Mutations in a nanobody modelled against the transcription elongation factor GreA

The surface considered here sets a mixed chemical problem. Greasy and aromatic side chains lie beside two acidic residues and a lysine, so a binder must cover the nonpolar patches while giving each charge a suitable partner. The target is GreA from Katanobacteria, a protein that helps stalled RNA polymerase resume transcription. The binder is a nanobody, numbered here sequentially along its chain. All structures were modelled, and every effect on binding reported below comes from a computed interface score, not from an experiment.

The target sequence was: MYIKDKNEKVMLTKEGLEELKRELQELIDVKRPEVVTKISVARDMGDLSENAAYVSARDQQAFIEGRISELEDIIKKAVVSTGVSSGGIVSVGSKIRVHVDGGEEEYIVVGAPEADPKEGKISHESPLGNALVGKKVGDKVEIEAPMGKLVYTILSVS

The starting nanobody was: QVQLVESGGGLVQAGGSLRLSCTASGRTFDTYAMAWFRQAPGKERDRVSAISWSGGSTWYHDSVKGRFTISRDNAKNTVYLQMNSLKPEDTAVYYCAALDRLTSASGSSFDYWGQGTQVTVSS

Co-folded model of the target and the binder:
């Protein structure tokens, strides 16, 4: 009996899943109809204008349809992590404060599809995220980075 | 976005010294780790040295340890490479590169690159 296949699941935060669902809905309800209209308009225009605009609109359509298919698959395979609430152990969904290179940084550990390093959302599959999962306050992790080794000390987990 | 401009390259005799500078335009220089790379003709681009955003951590390729010193002045948006005891094998185009601190541990490659400055060491 096939009950689970961990290799097919995608770990996400609750917020991340809702964001992906919103993105999917916007693609279906807004972006897909928009690009269909752009293709139709480009076909109705003259030859030279139609060629450039048509190719651009078809490229955009391919991206939109590819993203829709990707999101549908991710959402189907999603497993929502509630984060760390007891024990203070880092998991997907944990908000962490760390000390590194003379300063403090704040991260949220997220699923790979939700990663946005510029917003402090690190994938649990990234070098840092992978090293942090399973750790707790006071633990140190060492990461090989382009400037050499960086040592992260966990200050808080919530 | 950040733009990087290298300077200080040139021709120098073996045993001599040069100081390379790389000045960043744009915001938040102190959020970037900085590195120097070099590429000799027909060779791959190699990392020479790197420095963390605060300057608290540095890295050197074994071939330059003890001879090259990386430093930064965040008030001037500038990273330096002091190159001493230069050898003909140090001849290369030297590139400055920047990596955002928030992505440095995620396995990202360097985000921004300068156009390079030529260093030629004659025997």
């Amino acid at each position: 009996m096939y009950i689970k296949d961990k290799n097919e699941k995608v770990m996400l935060t609750k917020e991340g899943l809702e964001e992906l669902k919103r993105e999917l809905q916007e693609l279906i309800d807004v972006k897909r109809p928009e690009v269909v209209t752009k293709i139709s308009v480009a076909r109705d225009m003259g030859d030279l204008s139609e060629n450039a605009a048509y190719v651009s609109a078809r490229d955009q359509q391919a991206f939109i349809e590819g993203r829709i298919s990707e999101l549908e698959d991710i959402i189907k395979k999603a497993v929502v992590s509630t984060g760390v609430s007891s024990g203070g152990i880092v998991s997907v969904g944990s908000k962490i404060r760390v000390h590194v290179d003379g300063g403090e940084e704040e991260y949220i550990v997220v699923g790979a599809p939700e990663a946005d390093p510029k917003e402090g959302k690190i994938s649990h599959e990234s070098p840092l995220g992978n090293a942090l999962v399973g750790k707790k306050v006071g633990d140190k992790v060492e990461i090989e980075a382009p400037m050499g080794k960086l040592v992260y000390t966990i200050l808080s987990v919530s | 976005q950040v733009q990087l401009v290298e300077s200080g390259g040139g021709l120098v005799q073996a045993g001599g010294s040069l100081r390379l500078s790389c000045t960043a335009s744009g915001r938040t220089f102190d959020t970037y780790a900085m590195a120097w790379f070099r590429q000799a003709p027909g060779k791959e681009r190699d990392r020479v040295s790197a420095i963390s955003w605060s300057g608290g951590s540095t890295w050197y390729h074994d071939s330059v340890k003890g001879r090259f010193t990386i430093s930064r002045d965040n008030a001037k948006n500038t990273v330096y490479l002091q190159m001493n005891s230069l050898k003909p094998e140090d001849t290369a185009v030297y590139y400055c590169a920047a990596l955002d601190r928030l992505t440095s541990a995620s396995g990202s490659s360097f985000d921004y690159w300068g156009q390079g400055t030529q260093v030629t060491v004659s025997s």

In the starting model, the second and third binder loops (CDR2 and CDR3) made most of the interface. Binder residues S52, W53 and S54 hydrogen-bonded to target D101, and W53 also lay against V100 and L150. Binder R101 formed a salt bridge with target E105, and binder D100 formed one with K118. Binder A50 and W59 covered M147, R47, L99 and F110 touched P146, and A105 sat on L128 and Y152. At each step, mutations were made in the current lead and kept only if the result was a better predicted binder.

Step 1 was T to V at position 103, in CDR3. The mutant was superior by the score and became the current lead. T103 had rested on target P117; V103 touched both P117 and K118, and the neighbouring L102 gained contact with Y107. Valine lacks threonine's hydroxyl, which probably suited the proline and the carbon chain of the lysine.

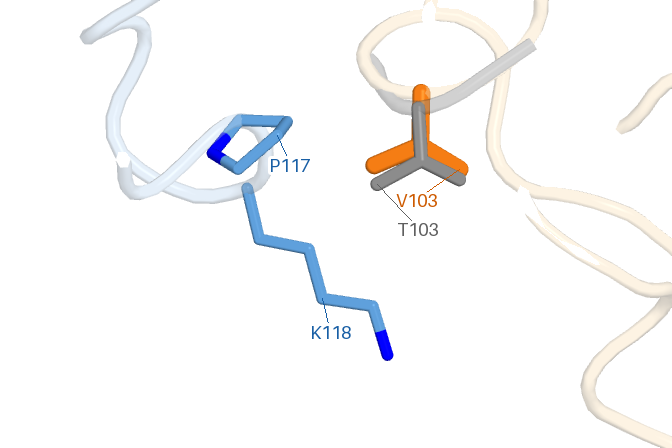
Close-up of T to V at position 103, with target residues P117 and K118; the old side chain is gray, the new one orange and the target blue. Dashes in these pictures mark polar contacts in a single prediction; a bond that most other predictions lack is treated as absent in the text.

Step 2 combined L to F at position 99 with L to Q at position 102, both in CDR3. The pair was a far poorer predicted binder, and the current lead stood. L99 had covered P146, while L102 had lain against E105 and Y107. The mutant gave no reliable model, so its contacts cannot explain the loss or divide it between the two mutations.

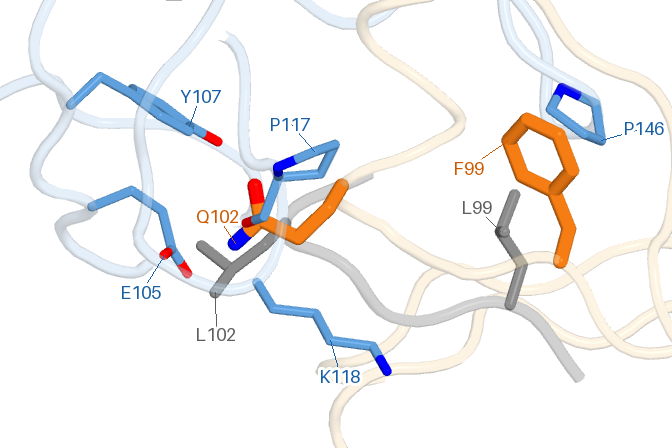
Close-up of L to F at position 99 and L to Q at position 102, with target residues E105, Y107, P117, K118 and P146.

Step 3 paired L to E at position 102 with A to V at position 105, also in CDR3. Together they underperformed the current lead in silico and were dropped. E102 placed a negative charge near target E105, and repulsion between the two is a likely cause. V105 kept the contacts of A105 with L128 and Y152 but lost the one with I143, so its share of the loss is unclear.

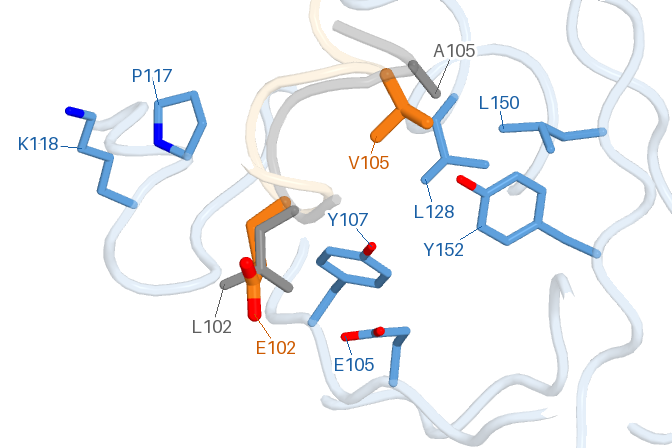
Close-up of L to E at position 102 and A to V at position 105, with target residues including E105, Y107, L128 and Y152.

Step 4 tested L to F at position 102 alone. It was predicted to weaken binding and was not kept. F102 still lay against Y107 and added P117, but it gave up the contact with E105. Elsewhere, the hydrogen bond from S57 to the backbone of K149 and the contact of A105 with Y152 disappeared. The bulkier ring may have fitted less well than leucine.

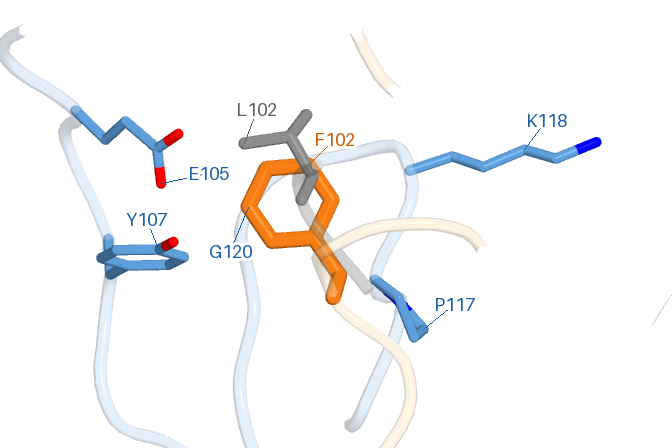
Close-up of L to F at position 102, with target residues E105, Y107, P117, K118 and G120.

Step 5 joined A to V at position 50 and S to R at position 52, both in CDR2. The double mutant was inferior by the score, and the current lead was retained. V50 touched P146 as well as M147, and R52 replaced a hydrogen bond to D101 with salt bridges to D101 and E105. However, the binder shifted on the target, and W53 lost its hydrogen bonds to D101 and its contact with V100. The new charge pairs perhaps did not repay those losses, though the mutations cannot be judged separately.

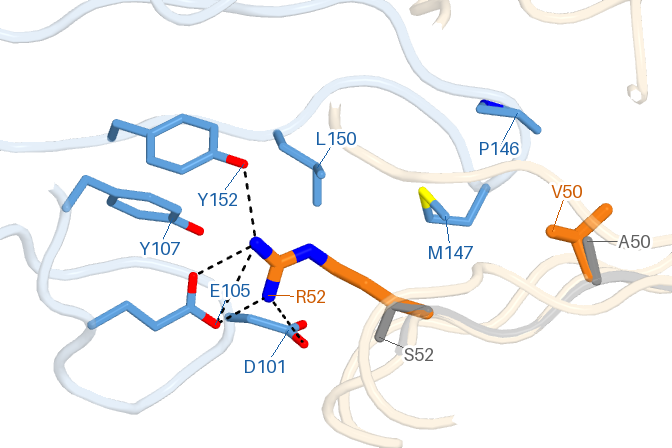
Close-up of A to V at position 50 and S to R at position 52, with the old binder laid onto the new pose and target residues including D101, E105, P146 and M147.

Step 6 was A to K at position 33, in CDR1. This mutant was a far poorer predicted binder, and it was set aside. A33 had only skimmed target M147. No dependable model of the lysine version emerged, so the contacts do not show why it failed; a long, charged side chain may simply have been ill suited to a place beside a nonpolar methionine.

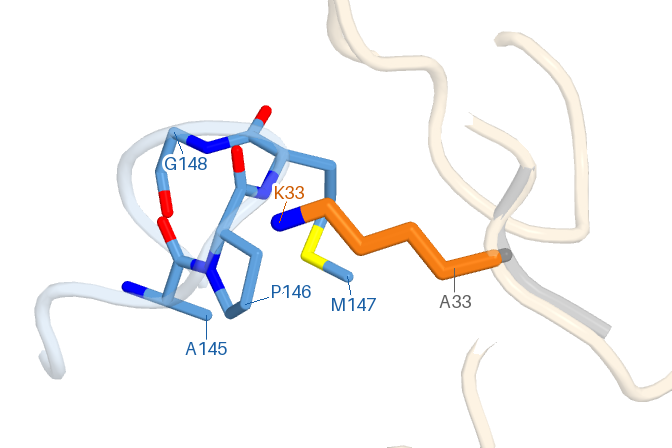
Close-up of A to K at position 33, with the variant laid onto the earlier design's pose and target residues A145, P146, M147 and G148.

Step 7 was S to D at position 57, in CDR2. Binding was predicted to weaken greatly, and serine was restored. The side chain of S57 had hydrogen-bonded to the backbone of target K149. D57 lost that bond and stood near D101, where two negative charges would be expected to repel. S54 also lost its packing against D101.

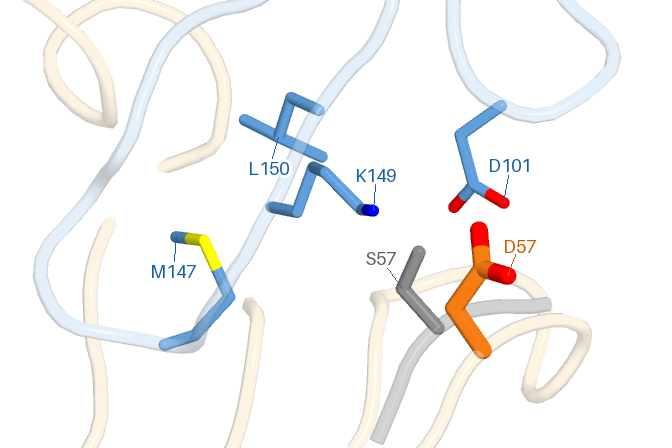
Close-up of S to D at position 57, with target residues D101, M147, K149 and L150.

Step 8 combined L to K at position 99 with L to G at position 102. In silico, the pair fell far short of the current lead, which was kept. The leucines had covered P146 at position 99, and E105 and Y107 at position 102. Both replacements remove greasy surface, a plausible reason for the loss, but the model was too uncertain to show new contacts or to separate the effects.

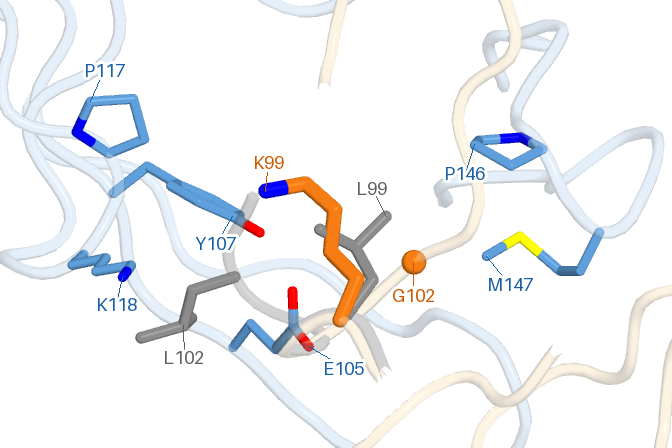
Close-up of L to K at position 99 and L to G at position 102, with the variant laid onto the earlier design's pose and target residues including E105, Y107, K118 and P146.

Step 9 was S to I at position 52. The mutant was inferior by the score and was not carried forward. S52 had hydrogen-bonded to D101; I52 could only lie against it, since its side chain has no hydrogen-bonding group. W53 lost its hydrogen bonds to D101 as well. New contacts, including a hydrogen bond from S57 to D101, evidently did not compensate in the prediction.

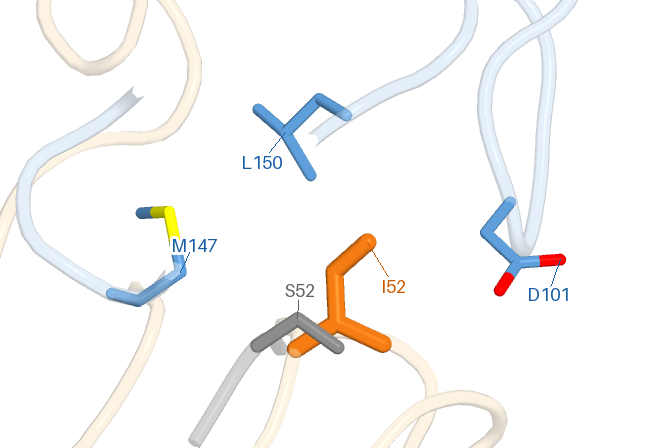
Close-up of S to I at position 52, with target residues D101, M147 and L150.

Step 10 paired R to Y at position 101 with S to N at position 104, both in CDR3. The result was a far poorer predicted binder, and neither mutation was kept. R101 had held E105 through a salt bridge, whereas Y101 moved onto I143, A145 and L150. N104 lost the contact of S104 with M147, and the whole binder shifted. An unanswered charge on E105 may have contributed, but this step could not isolate either mutation.

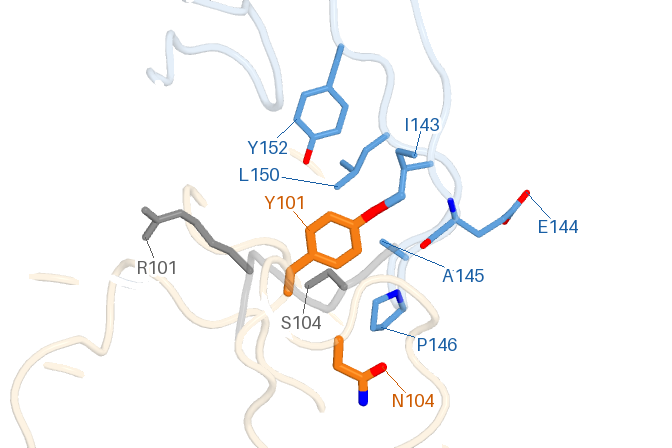
Close-up of R to Y at position 101 and S to N at position 104, with the old binder laid onto the new pose and target residues including I143, A145, P146 and L150.

Step 11 was G to Q at position 55, in CDR2. It underperformed in silico, and glycine was retained. G55 had made only slight contact with D101, and Q55 found no lasting partner on the target. Nearby, W53 lost its contact with V100 and its backbone hydrogen bond to D101, and S57 lost its bond to K149. The larger side chain possibly disturbed the loop.

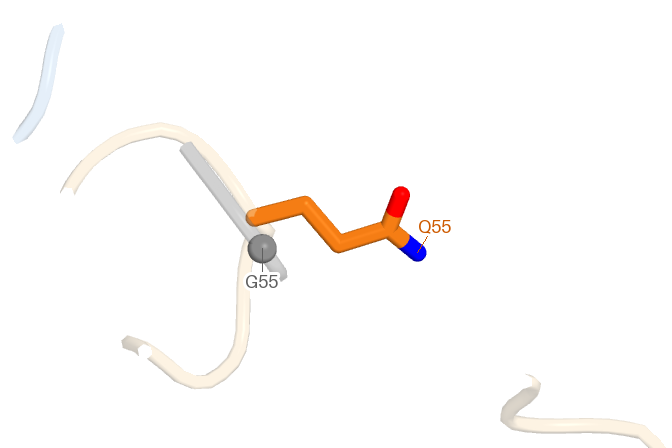
Close-up of G to Q at position 55, with the old binder laid onto the new pose; no target residue lies close enough to be drawn.

Step 12 joined I to G at position 51, in CDR2, with L to F at position 102. Binding was predicted to weaken greatly, and the current lead stayed in place. Position 51 made only marginal contact with M147 before and after. F102 exchanged E105 for P117 and I122 while keeping Y107. The binder also shifted, with loss of the S57 bond to K149. Since F102 alone had cost less, losing the isoleucine side chain may have added to the damage.

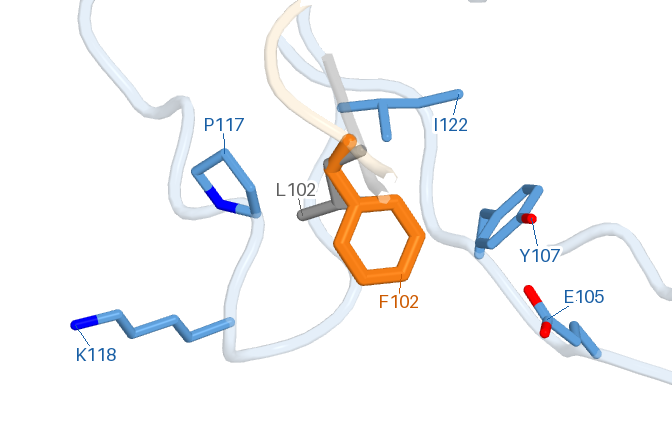
Close-up of L to F at position 102 from the double mutant, with the old binder laid onto the new pose and target residues E105, Y107, P117, K118 and I122.

Step 13 was S to Y at position 54, in CDR2. By the score, the mutant was inferior, and serine remained. Y54 kept the backbone hydrogen bond to D101 and touched G103, but the side-chain hydrogen bond of S54 to D101 was gone. W53 lost its own hydrogen bonds to the same aspartate. Tyrosine's bulk was perhaps too much for this crowded spot.

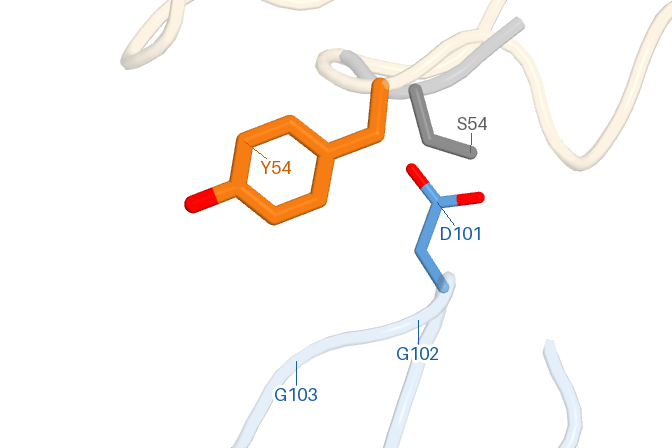
Close-up of S to Y at position 54, with target residues D101, G102 and G103.

Step 14 returned to position 101 with R to Y alone. The single mutant was a far poorer predicted binder, and arginine was kept. No trustworthy model was obtained, so new contacts could not be read. What was at stake was the salt bridge with E105, which uncharged tyrosine cannot form; its loss is the likeliest reason.

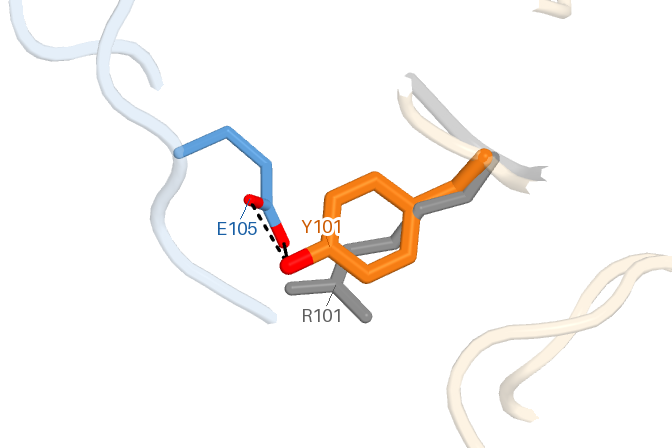
Close-up of R to Y at position 101, with target residue E105.

Step 15 was A to R at position 50. It was predicted to weaken binding by a large margin and was rejected. A50 had sat against M147. The arginine version had no reliable model, but a long, charged side chain probably suited this nonpolar neighbourhood poorly.

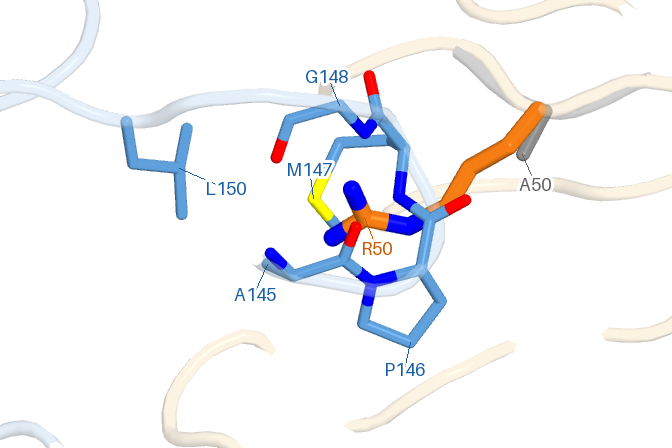
Close-up of A to R at position 50, with the variant laid onto the earlier design's pose and target residues A145, P146, M147, G148 and L150.

Step 16 was S to L at position 104. The mutant outperformed the current lead in silico and replaced it. S104 had touched only M147, while L104 covered A145, P146, M147 and L150. A50 also gained P146, and S52 and S57 gained M147. In exchange, S57 lost its bond to K149, S54 its packing on D101, and W59 its contact with G148. The larger greasy side chain probably matched this nonpolar patch better than serine.

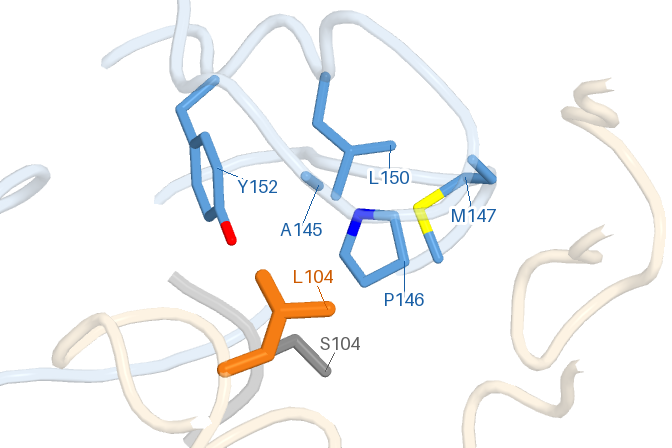
Close-up of S to L at position 104, with target residues A145, P146, M147, L150 and Y152.

Step 17 combined S to A at position 106 with D to E at position 111, both in CDR3. The pair was a better predicted binder and became the current lead. A106 kept the contact of S106 with P117. D111 had no lasting target contact, whereas E111 formed a salt bridge with K118, perhaps because glutamate is longer. The step does not show how much each mutation contributed.

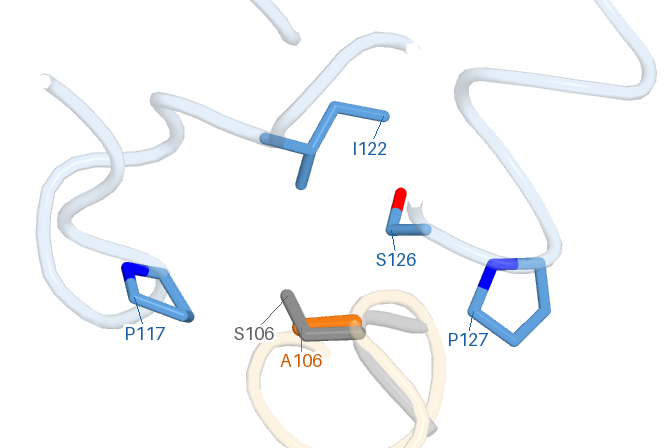
Close-up of S to A at position 106, with target residues P117, I122, S126 and P127.

Step 18 was W to F at position 59, in CDR2. Its score was essentially level with that of the current lead, so tryptophan stayed. Both aromatic side chains lay against M147, and L99 regained contact with P146 in the mutant. Either ring apparently serves here.

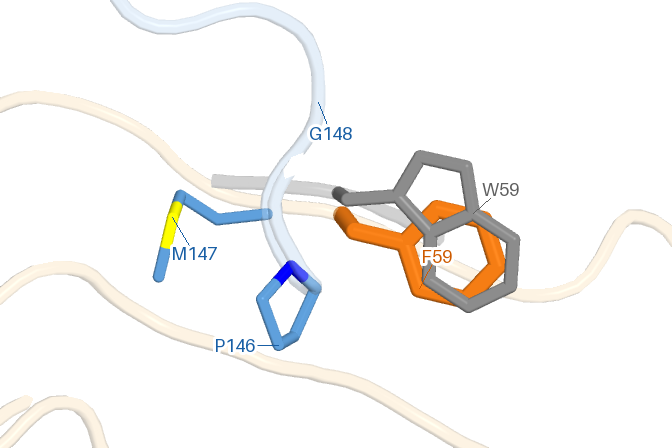
Close-up of W to F at position 59, with target residues P146, M147 and G148.

The overall best was therefore the design from step 17, which carried V103, L104, A106 and E111. It was far superior to the starting nanobody by the score, although its modelled interface earned only moderate confidence.

The final nanobody was: QVQLVESGGGLVQAGGSLRLSCTASGRTFDTYAMAWFRQAPGKERDRVSAISWSGGSTWYHDSVKGRFTISRDNAKNTVYLQMNSLKPEDTAVYYCAALDRLVLAAGSSFEYWGQGTQVTVSS

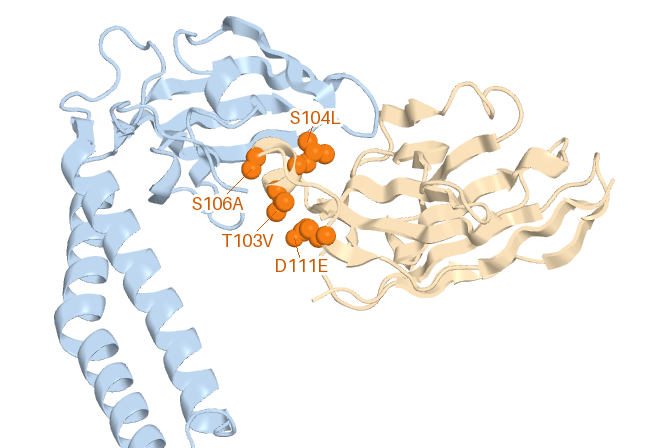
The whole final complex, with the target in pale blue, the binder in pale orange and the side chains that differ from the start as orange spheres.

Taken together, the predictions favor a binder that answers each part of this surface in kind. Target E105 wants a positive partner: binder R101 supplied it, and tyrosine there was costly even alone. Target D101 was best served by a compact, polar CDR2, with serines at 52 and 54, glycine at 55 and W53 alongside. Isoleucine at 52, tyrosine at 54 and glutamine at 55 each weakened predicted binding, as did aspartate at 57, which brought like charges together. Arginine at 52 was tried only with V50, so its own effect remains open.

The patch around A145, P146, M147 and L150 favors a sizeable greasy side chain at binder position 104, a small one at 50 and an aromatic ring at 59. Arginine at 50 and lysine at 33 are best avoided. Near Y107, leucine at 102 outscored phenylalanine; glutamine, glutamate and glycine also fell short there, but only alongside other mutations. Leucine at 99 is likewise favored only tentatively. Near P117 and K118, valine at 103 helped by itself, while alanine at 106 and glutamate at 111 are supported only as a pair.